Target, lachrymatory factor synthase from an orchid (possibly one domain of it): MESESKSKKWVGRTTACFPATTVVEAWAIAGNFCAAHKWLPLDTCCKIEGEENEPGCIRLCGSRLNWVKERLVTFDPVGHAYAYEITESNMGFGNYLSFVKLIPAGEEGCQVEWAFEADPVEGWTKDGLVSYMQTALEAMGKAILLNNGK

Starting design, a minibinder of 68 residues: GIDYSELEFETVEEIYEFLEKNPEFLERMKEYISDEQIKELLKNPRLFLAFFLIIVRLMAYDEALRRR

The predicted pose of the binder on its target:
């Protein structure tokens, strides 16, 4: 059972390109761990443990019936990258770890990379989770444009 | 307009009823995800709700950006 669980782990990755959004502009939205509600449809996103944007910080994100507690594992504001894990959730996630990195794309653009590994989620597929992440990155890009008045 | 972020889905049946009554929304969803992905999403109401709400958010953002 234990060895079977490890061999079935999902590994996924998606990227988005924001050709008119600099890394600095994107980081103003993406780089605040406890403010994910600025681009995701969350009722709440608040710090429940630790210090803002420091490893060990835990955010509680909720949307009606759904909730998830996520711990910041690494945070690199110079390299515009962070990793976090889900510590508790009612959405069926297990052993979930995610990485986000922003990379310059020319002088005016940004590429966002979002990768994860996780146990399979009951009733879903790996491709379904990747599709959700891709859609969320599209929302991030549009939220940045609206925030900057572009 | 309608605030779709207020919707709650506790069962697959509730999702089917919503989509059946709102065929224009279902067709708009297909601009963002494939029919096959929709079928897979319907198997887990909690994850479908999360995906549904992000699509609704995208629709709202697209409308706001068109007005600028």
């Amino acid at each position: 059972m234990e060895s079977e669980s490890k061999s079935k782990k999902w590994v996924g990755r998606t990227t988005a390109c924001f050709p008119a959004t600099t890394v600095v502009e994107a980081w103003a939205i993406a780089g605040n761990f406890c403010a994910a509600h600025k681009w995701l449809p969350l009722d709440t996103c608040c710090k429940i443990e630790g210090e803002e944007n420091e490893p060990g910080c835990i955010r509680l994100c909720g949307s009606r019936l759904n909730w998830v507690k996520e711990r910041l594992v690494t945070f690199d504001p110079v390299g515009h990258a962070y990793a976090y894990e889900i510590t508790e959730s009612n959405m069926g996630f297990g052993n979930y770890l995610s990485f986000v990195k922003l990379i310059p794309a020319g002088e005016e653009g940004c590429q966002v990379e979002w990768a994860f590994e996780a146990d399979p989620v009951e009733g879903w597929t790996k491709d379904g989770l990747v599709s959700y992440m891709q859609t969320a990155l599209e929302a991030m890009g549009k939220a940045i444009l609206l925030n900057n008045g572009k | 307009g309608i605030d779709y972020s207020e919707l709650e889905f506790e069962t697959v049946e509730e999702i089917y009823e919503f989509l059946e009554k709102n065929p224009e929304f279902l067709e708009r969803m297909k601009e963002y995800i494939s029919d096959e992905q929709i079928k897979e999403l319907l198997k887990n109401p909690r994850l479908f709700l999360a995906f549904f709400l992000i699509i609704v958010r995208l629709m709202a953002y697209d409308e706001a950006l068109r007005r600028r």

The site runs along a target helix from Ser131 to Leu146 and takes in nearby loops around Pro41, Arg64 and Trp124. The binder lays its fourth helix across this surface, with its third helix and an early loop at the edges.

All structures here, and the effect of every swap, are inferred from computer predictions rather than measured. Each design is compared with the baseline, the best design so far, and all swaps are in the binder.

## Design 1: L58D

Q: What does L58D, in the middle of helix 4, do to the complex?

A: It is predicted to destabilize the complex severely. Leu58 lies against target Thr135, Glu138, Ala139 and Lys142. Aspartate keeps Thr135 and forms a salt bridge with Lys142, but loses the others. The bridge probably cannot repay the lost nonpolar contact and the cost of partly burying a charge.

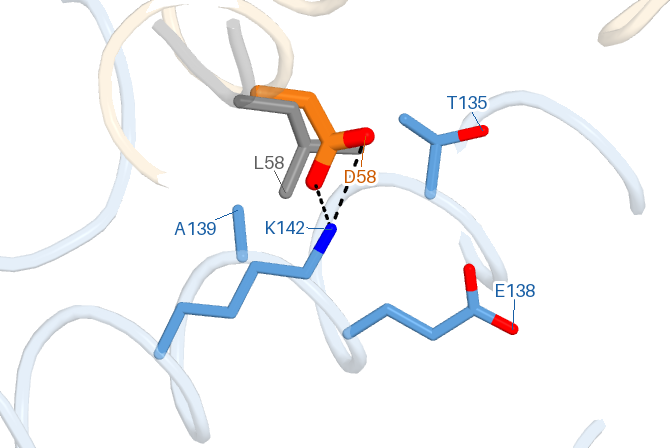
L58D beside target Thr135, Glu138, Ala139 and Lys142, with the old side chain gray, the new one orange and target residues blue. These views use one predicted model apiece and draw its polar contacts as dashes; the text follows the consensus of the predictions, so the two can differ.

## Design 2: F48Y

Q: How does F48Y, which adds a hydroxyl early in helix 4, fare?

A: It ranks lower. Phe48 only grazes target Trp124, and tyrosine makes no lasting target contact. Binder Glu10 also leaves target Leu65. These small changes do not readily explain the result.

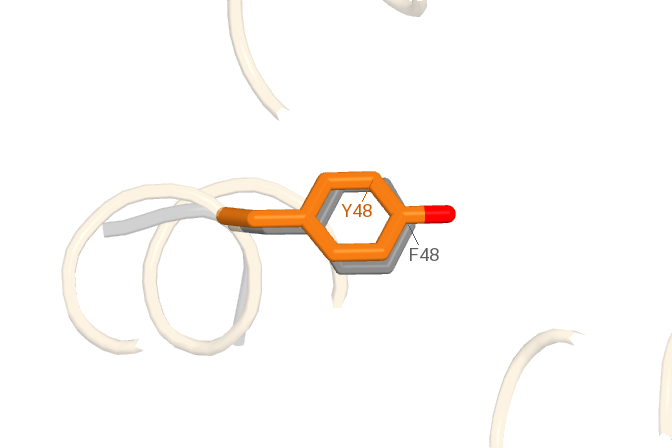
F48Y, with no target residue near enough to be drawn.

## Design 3: A64L

Q: What follows from A64L, near the end of helix 4?

A: The predicted effect is neutral, and the baseline stays. Alanine already rests against target Leu146, and the larger leucine finds no further partner.

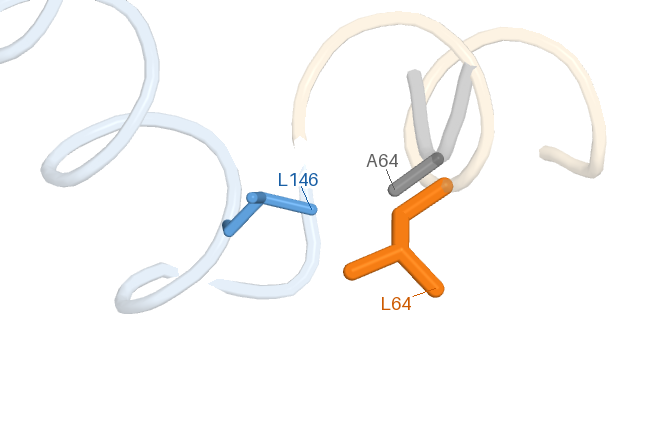
A64L next to target Leu146.

## Design 4: A64D and L65R

Q: What if A64D and L65R place charges at the end of helix 4?

A: The modelled interface deteriorates. Binder Ala64 and Leu65 both cover target Leu146, and the latter also meets target Lys142. Asp64 merely brushes Leu146, while Arg65 skims target Leu145. Charged groups plausibly make a poor cover for this nonpolar patch, though neither swap can be blamed individually.

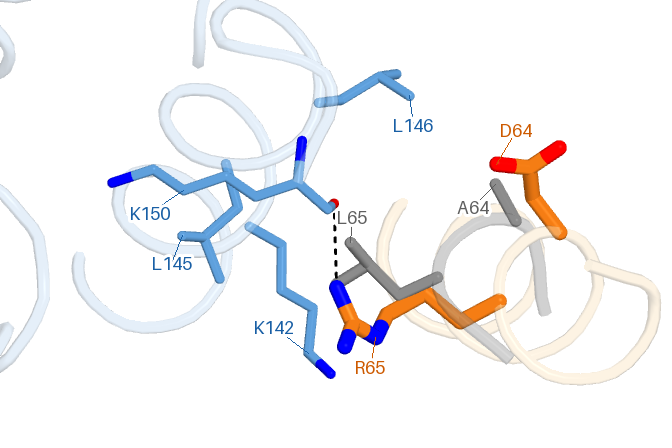
A64D and L65R with target Lys142, Leu145, Leu146 and Lys150.

## Design 5: E10Q

Q: Does it matter when E10Q removes a charge from the early loop?

A: The ranking is essentially unchanged, so the swap is not kept. Glu10 leans on target Leu65, whereas glutamine has only glancing contact with target Arg64 and Leu65. This peripheral contact seems to contribute little.

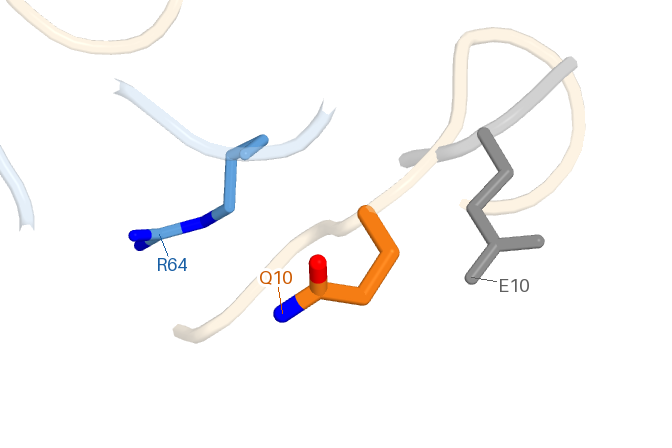
E10Q near target Arg64, with the old binder laid onto the new pose.

## Design 6: L53E

Q: What is the effect of L53E, in helix 4?

A: The predicted effect is negative. Leu53 sits against target Pro41. Glutamate trades that for a hydrogen bond to target Ser63 and a salt bridge with target Arg64. Meanwhile, binder Glu8, Glu10 and Leu47 lose contact with target Arg64, Leu65 and Phe93, respectively. In this setting, the new polar bonds apparently do not offset the losses.

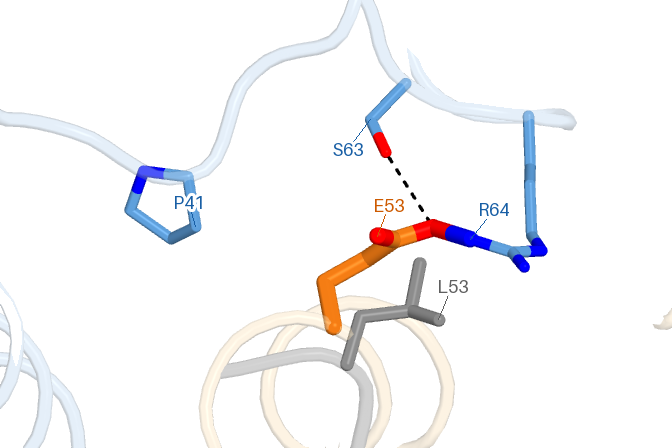
L53E among target Pro41, Ser63 and Arg64.

## Design 7: F9L and N44Q

Q: How do F9L, in the early loop, and N44Q, just before helix 4, fare together?

A: The design ranks about level with the baseline, which stays. Phe9 hardly reaches target Leu65, and Leu9 has no steady partner. The longer Gln44 hydrogen-bonds to the target backbone at Thr125 instead of Glu122, keeps Gly123 and adds Trp124. This may be an even exchange, or the swaps may offset each other.

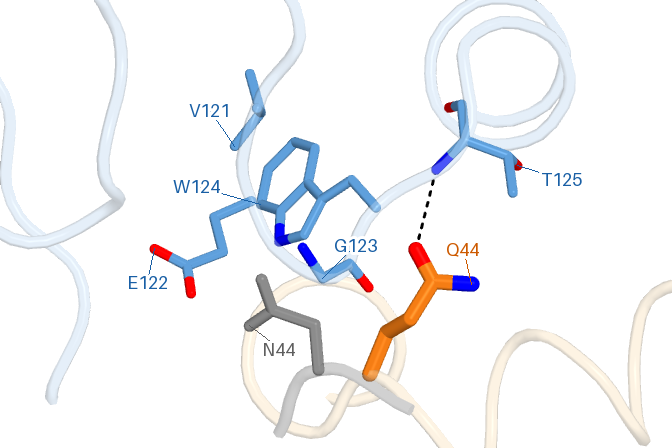
N44Q along the target loop from Val121 to Thr125.

## Design 8: F48Y and I54V

Q: What happens when F48Y is paired with I54V, at the center of helix 4?

A: The pair is predicted to destabilize the complex. Ile54 nestles among target Leu40, Pro41, Tyr132, Thr135, Ala136 and Ala139. Valine, a carbon smaller, no longer reaches Leu40 or Ala139, while position 48 still only grazes target Trp124. A less well filled pocket may hurt, but F48Y ranks lower by itself, so valine's share is unknown.

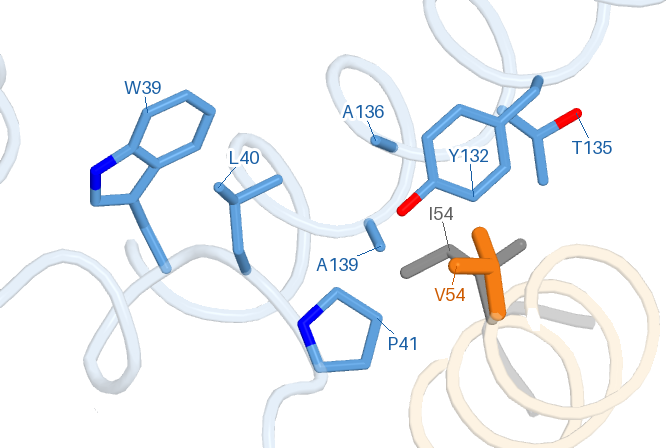
I54V surrounded by target residues including Leu40, Pro41, Tyr132 and Ala139.

## Design 9: F48L and R68Q

Q: Where does F48L with R68Q, at the binder's C-terminus, rank?

A: It ranks below the baseline. Leu48 loses phenylalanine's faint contact with target Trp124. Arg68 lies against target Leu146 and hydrogen-bonds to its backbone, whereas Gln68 just skims Leu146 and Gly149. This design alone cannot separate the effects.

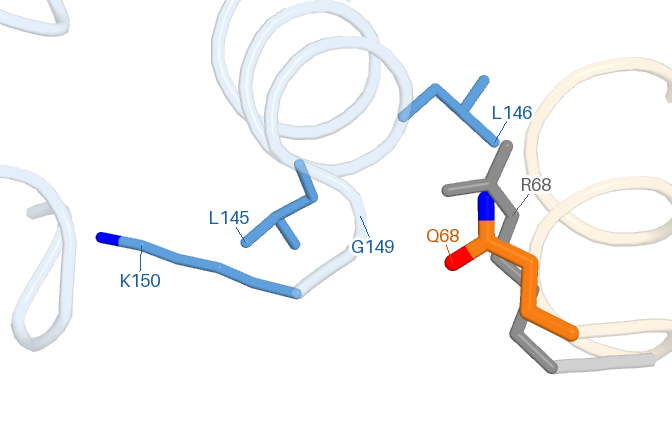
R68Q near target Leu145, Leu146, Gly149 and Lys150.

## Design 10: Q37M

Q: What does Q37M, in helix 3, do?

A: The modelled interface improves, and this becomes the baseline. Gln37 hydrogen-bonds to target Ser131, while methionine lies against both Gly128 and Ser131. Glycine leaves an open patch of helix surface that may suit a flexible nonpolar side chain. Nearby contacts shift too: binder Ala50 gains target Trp124 and Tyr132, while binder Leu41 leaves Trp124.

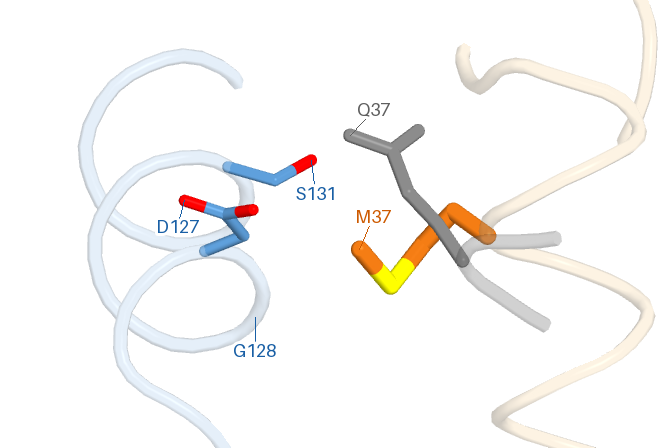
Q37M beside target Asp127, Gly128 and Ser131.

## Design 11: L47M and L53E

Q: With Met37 in place, what do L47M and L53E in helix 4 do?

A: Together they are predicted to stabilize the complex, and both join the baseline. Met47 contacts target Trp124, as leucine does. Glu53 retains leucine's contacts with target Pro41 and Arg64, adding a salt bridge to that arginine and a hydrogen bond to target Ser63. Binder Ile54 also gains target Ala139. Unlike in design 6, glutamate keeps Pro41, which may matter, but the gain could come from Met47.

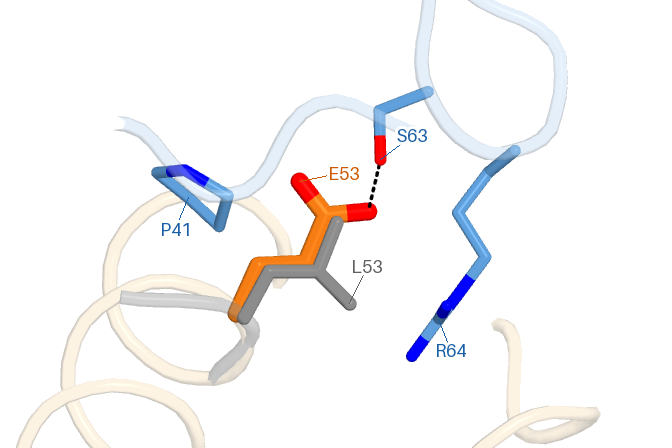
L53E with target Pro41, Ser63 and Arg64.

## Design 12: Y61Q

Q: How does the complex respond to Y61Q, late in helix 4?

A: The modelled interface holds steady, and Tyr61 stays. Both side chains touch target Ala139, Lys142 and Leu146. Glutamine loses Ala143 and hydrogen-bonds to the target backbone at Ala139 instead of Lys38. Binder Arg57 picks up a bond to Lys38, which may compensate.

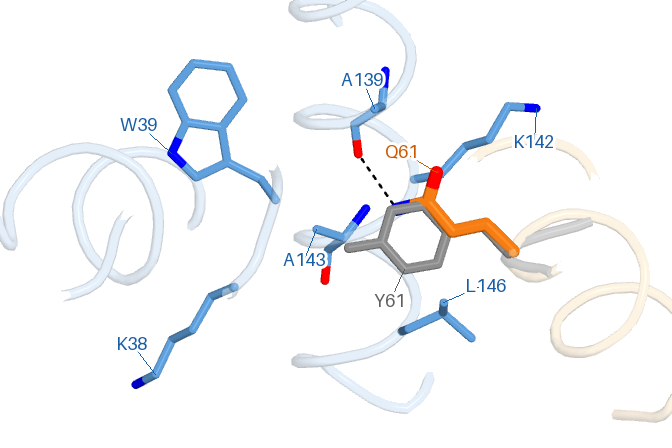
Y61Q among target Lys38, Trp39, Ala139, Lys142, Ala143 and Leu146.

## Design 13: R68Q

Q: What does the terminal swap R68Q do alone?

A: It makes no clear predicted difference and is not kept. Arginine's hydrogen bond to the backbone of target Leu146 disappears, leaving only light contacts around the end of that helix. The bond therefore looks dispensable. This points to F48L as the likelier problem in design 9, although the baselines differ.

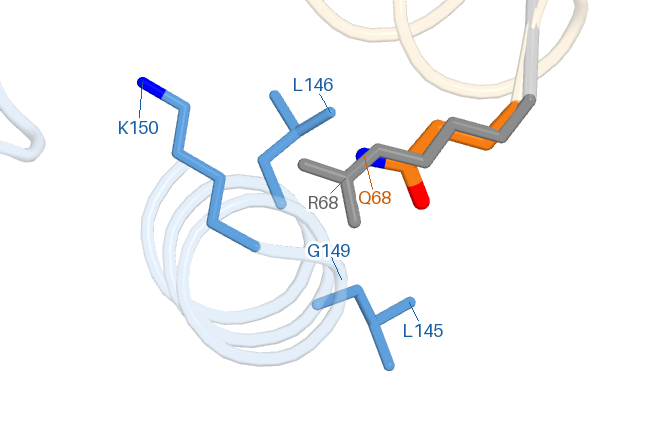
R68Q beside target Leu145, Leu146, Gly149 and Lys150.

## Design 14: M47L

Q: What if M47L restores the original leucine early in helix 4?

A: The design ranks lower, so Met47 stays. Either residue touches target Trp124, but with leucine, binder Ile54 loses target Ala139. This reversal isolates a predicted benefit of methionine when Met37 and Glu53 are present. Its unbranched chain may let the helix settle more closely.

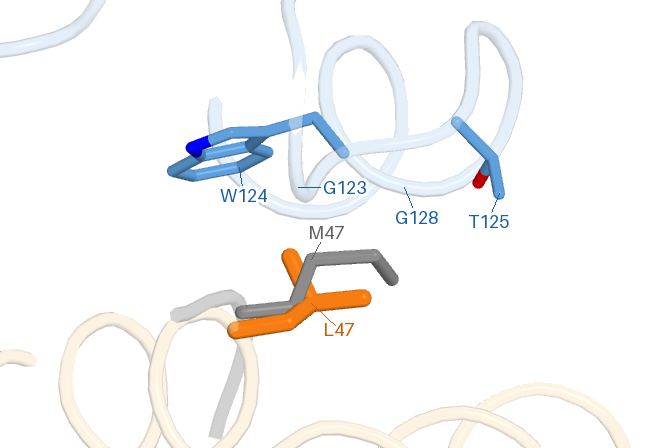
M47L near target Gly123, Trp124, Thr125 and Gly128.

## Design 15: Y61Q and R68Q

Q: What comes of combining Y61Q and R68Q toward the C-terminus?

A: The predicted effect is negligible, and neither is carried forward. Gln61 again moves its hydrogen bond from target Lys38 to Ala139, and Gln68 gives up the bond to target Leu146. Binder Arg57 again gains target Lys38 and Trp39. Tyr61 and Arg68 thus seem replaceable even at the same time.

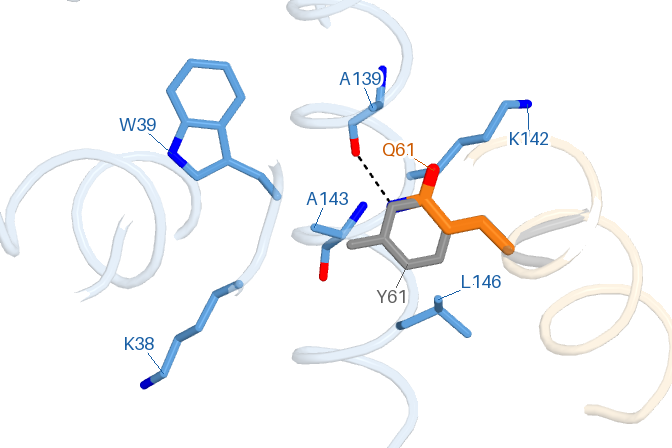
Y61Q with target residues including Lys38, Ala139, Lys142 and Leu146.

## Design 16: R46H

Q: How does R46H, at the start of helix 4, fare?

A: The modelled interface deteriorates sharply. In this baseline, Arg46 hydrogen-bonds to the backbone of target Glu122. Histidine bonds to target Asn66 and Asn90 instead. Farther away, binder Tyr4, Arg57 and Tyr61 lose hydrogen bonds to target Arg64, His37 and Lys38, respectively. Such scattered losses suggest that the shorter, mostly uncharged side chain changes how the whole binder sits.

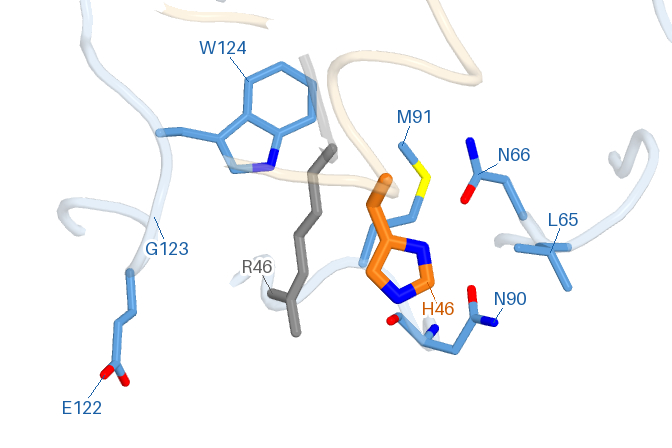
R46H amid target residues including Asn66, Asn90, Glu122 and Trp124.

## Design 17: F51W

Q: What is the effect of F51W, on the target-facing side of helix 4?

A: The predicted effect is strongly negative. Phe51 fits against target Ser131 and Tyr132, and tryptophan additionally reaches Trp124 and Thr135. However, binder Met37 loses Ser131, Ala50 loses Trp124, and Tyr4 loses its bond to target Arg64. The larger ring seems to gain its contacts by displacing its neighbors.

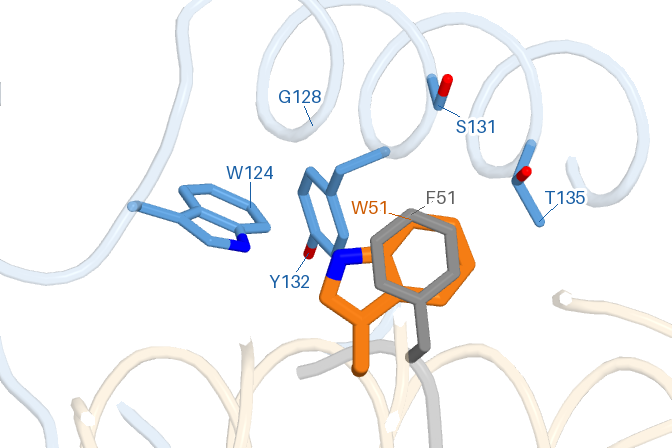
F51W against target Trp124, Gly128, Ser131, Tyr132 and Thr135.

## The resulting binder

Design 11, carrying Q37M, L47M and L53E, is the best overall. It ranks far higher than the start, and its interface is predicted with confidence.

Its sequence: GIDYSELEFETVEEIYEFLEKNPEFLERMKEYISDEMIKELLKNPRMFLAFFEIIVRLMAYDEALRRR

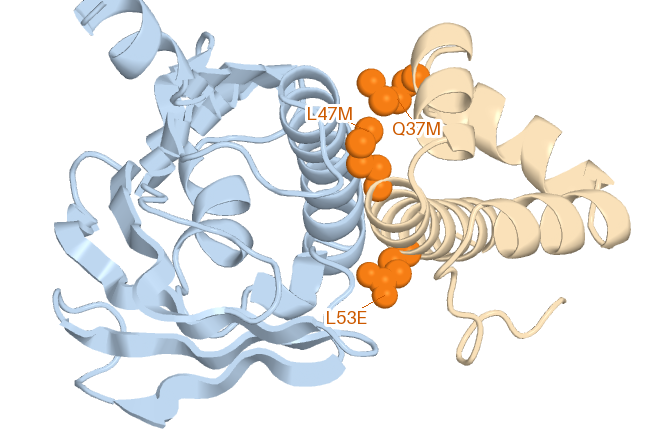
The final complex, with the target pale blue, the binder pale orange and side chains that differ from the start as orange spheres.

## What this target wants

The predictions favor a binder helix with a closely fitted nonpolar face. Phe51, Ile54 and Leu58 follow the target helix from Ser131 to Lys142, and binder Ala64 and Leu65 cover target Leu146. Methionine is favored over glutamine at position 37, facing target Gly128 and Ser131, and over leucine at 47, facing target Trp124.

Polar contacts border this face. Binder Arg46 and Arg57 bond to the target backbone, Asp62 pairs with target Lys142, and the early loop's backbone holds target Arg64. Glu53 also pairs with Arg64, but appears in a higher-ranking design only alongside both methionines. Glutamine is tolerated at binder positions 10, 61 and 68, as is leucine at 64.

The predictions argue against aspartate at 58, tryptophan at 51, histidine at 46 and charges at 64 and 65 together. They also favor keeping Phe48, since every design that replaces it ranks lower, perhaps because it supports the binder's own fold. A new salt bridge or a larger side chain is best judged by what the rest of the modelled interface gives up for it.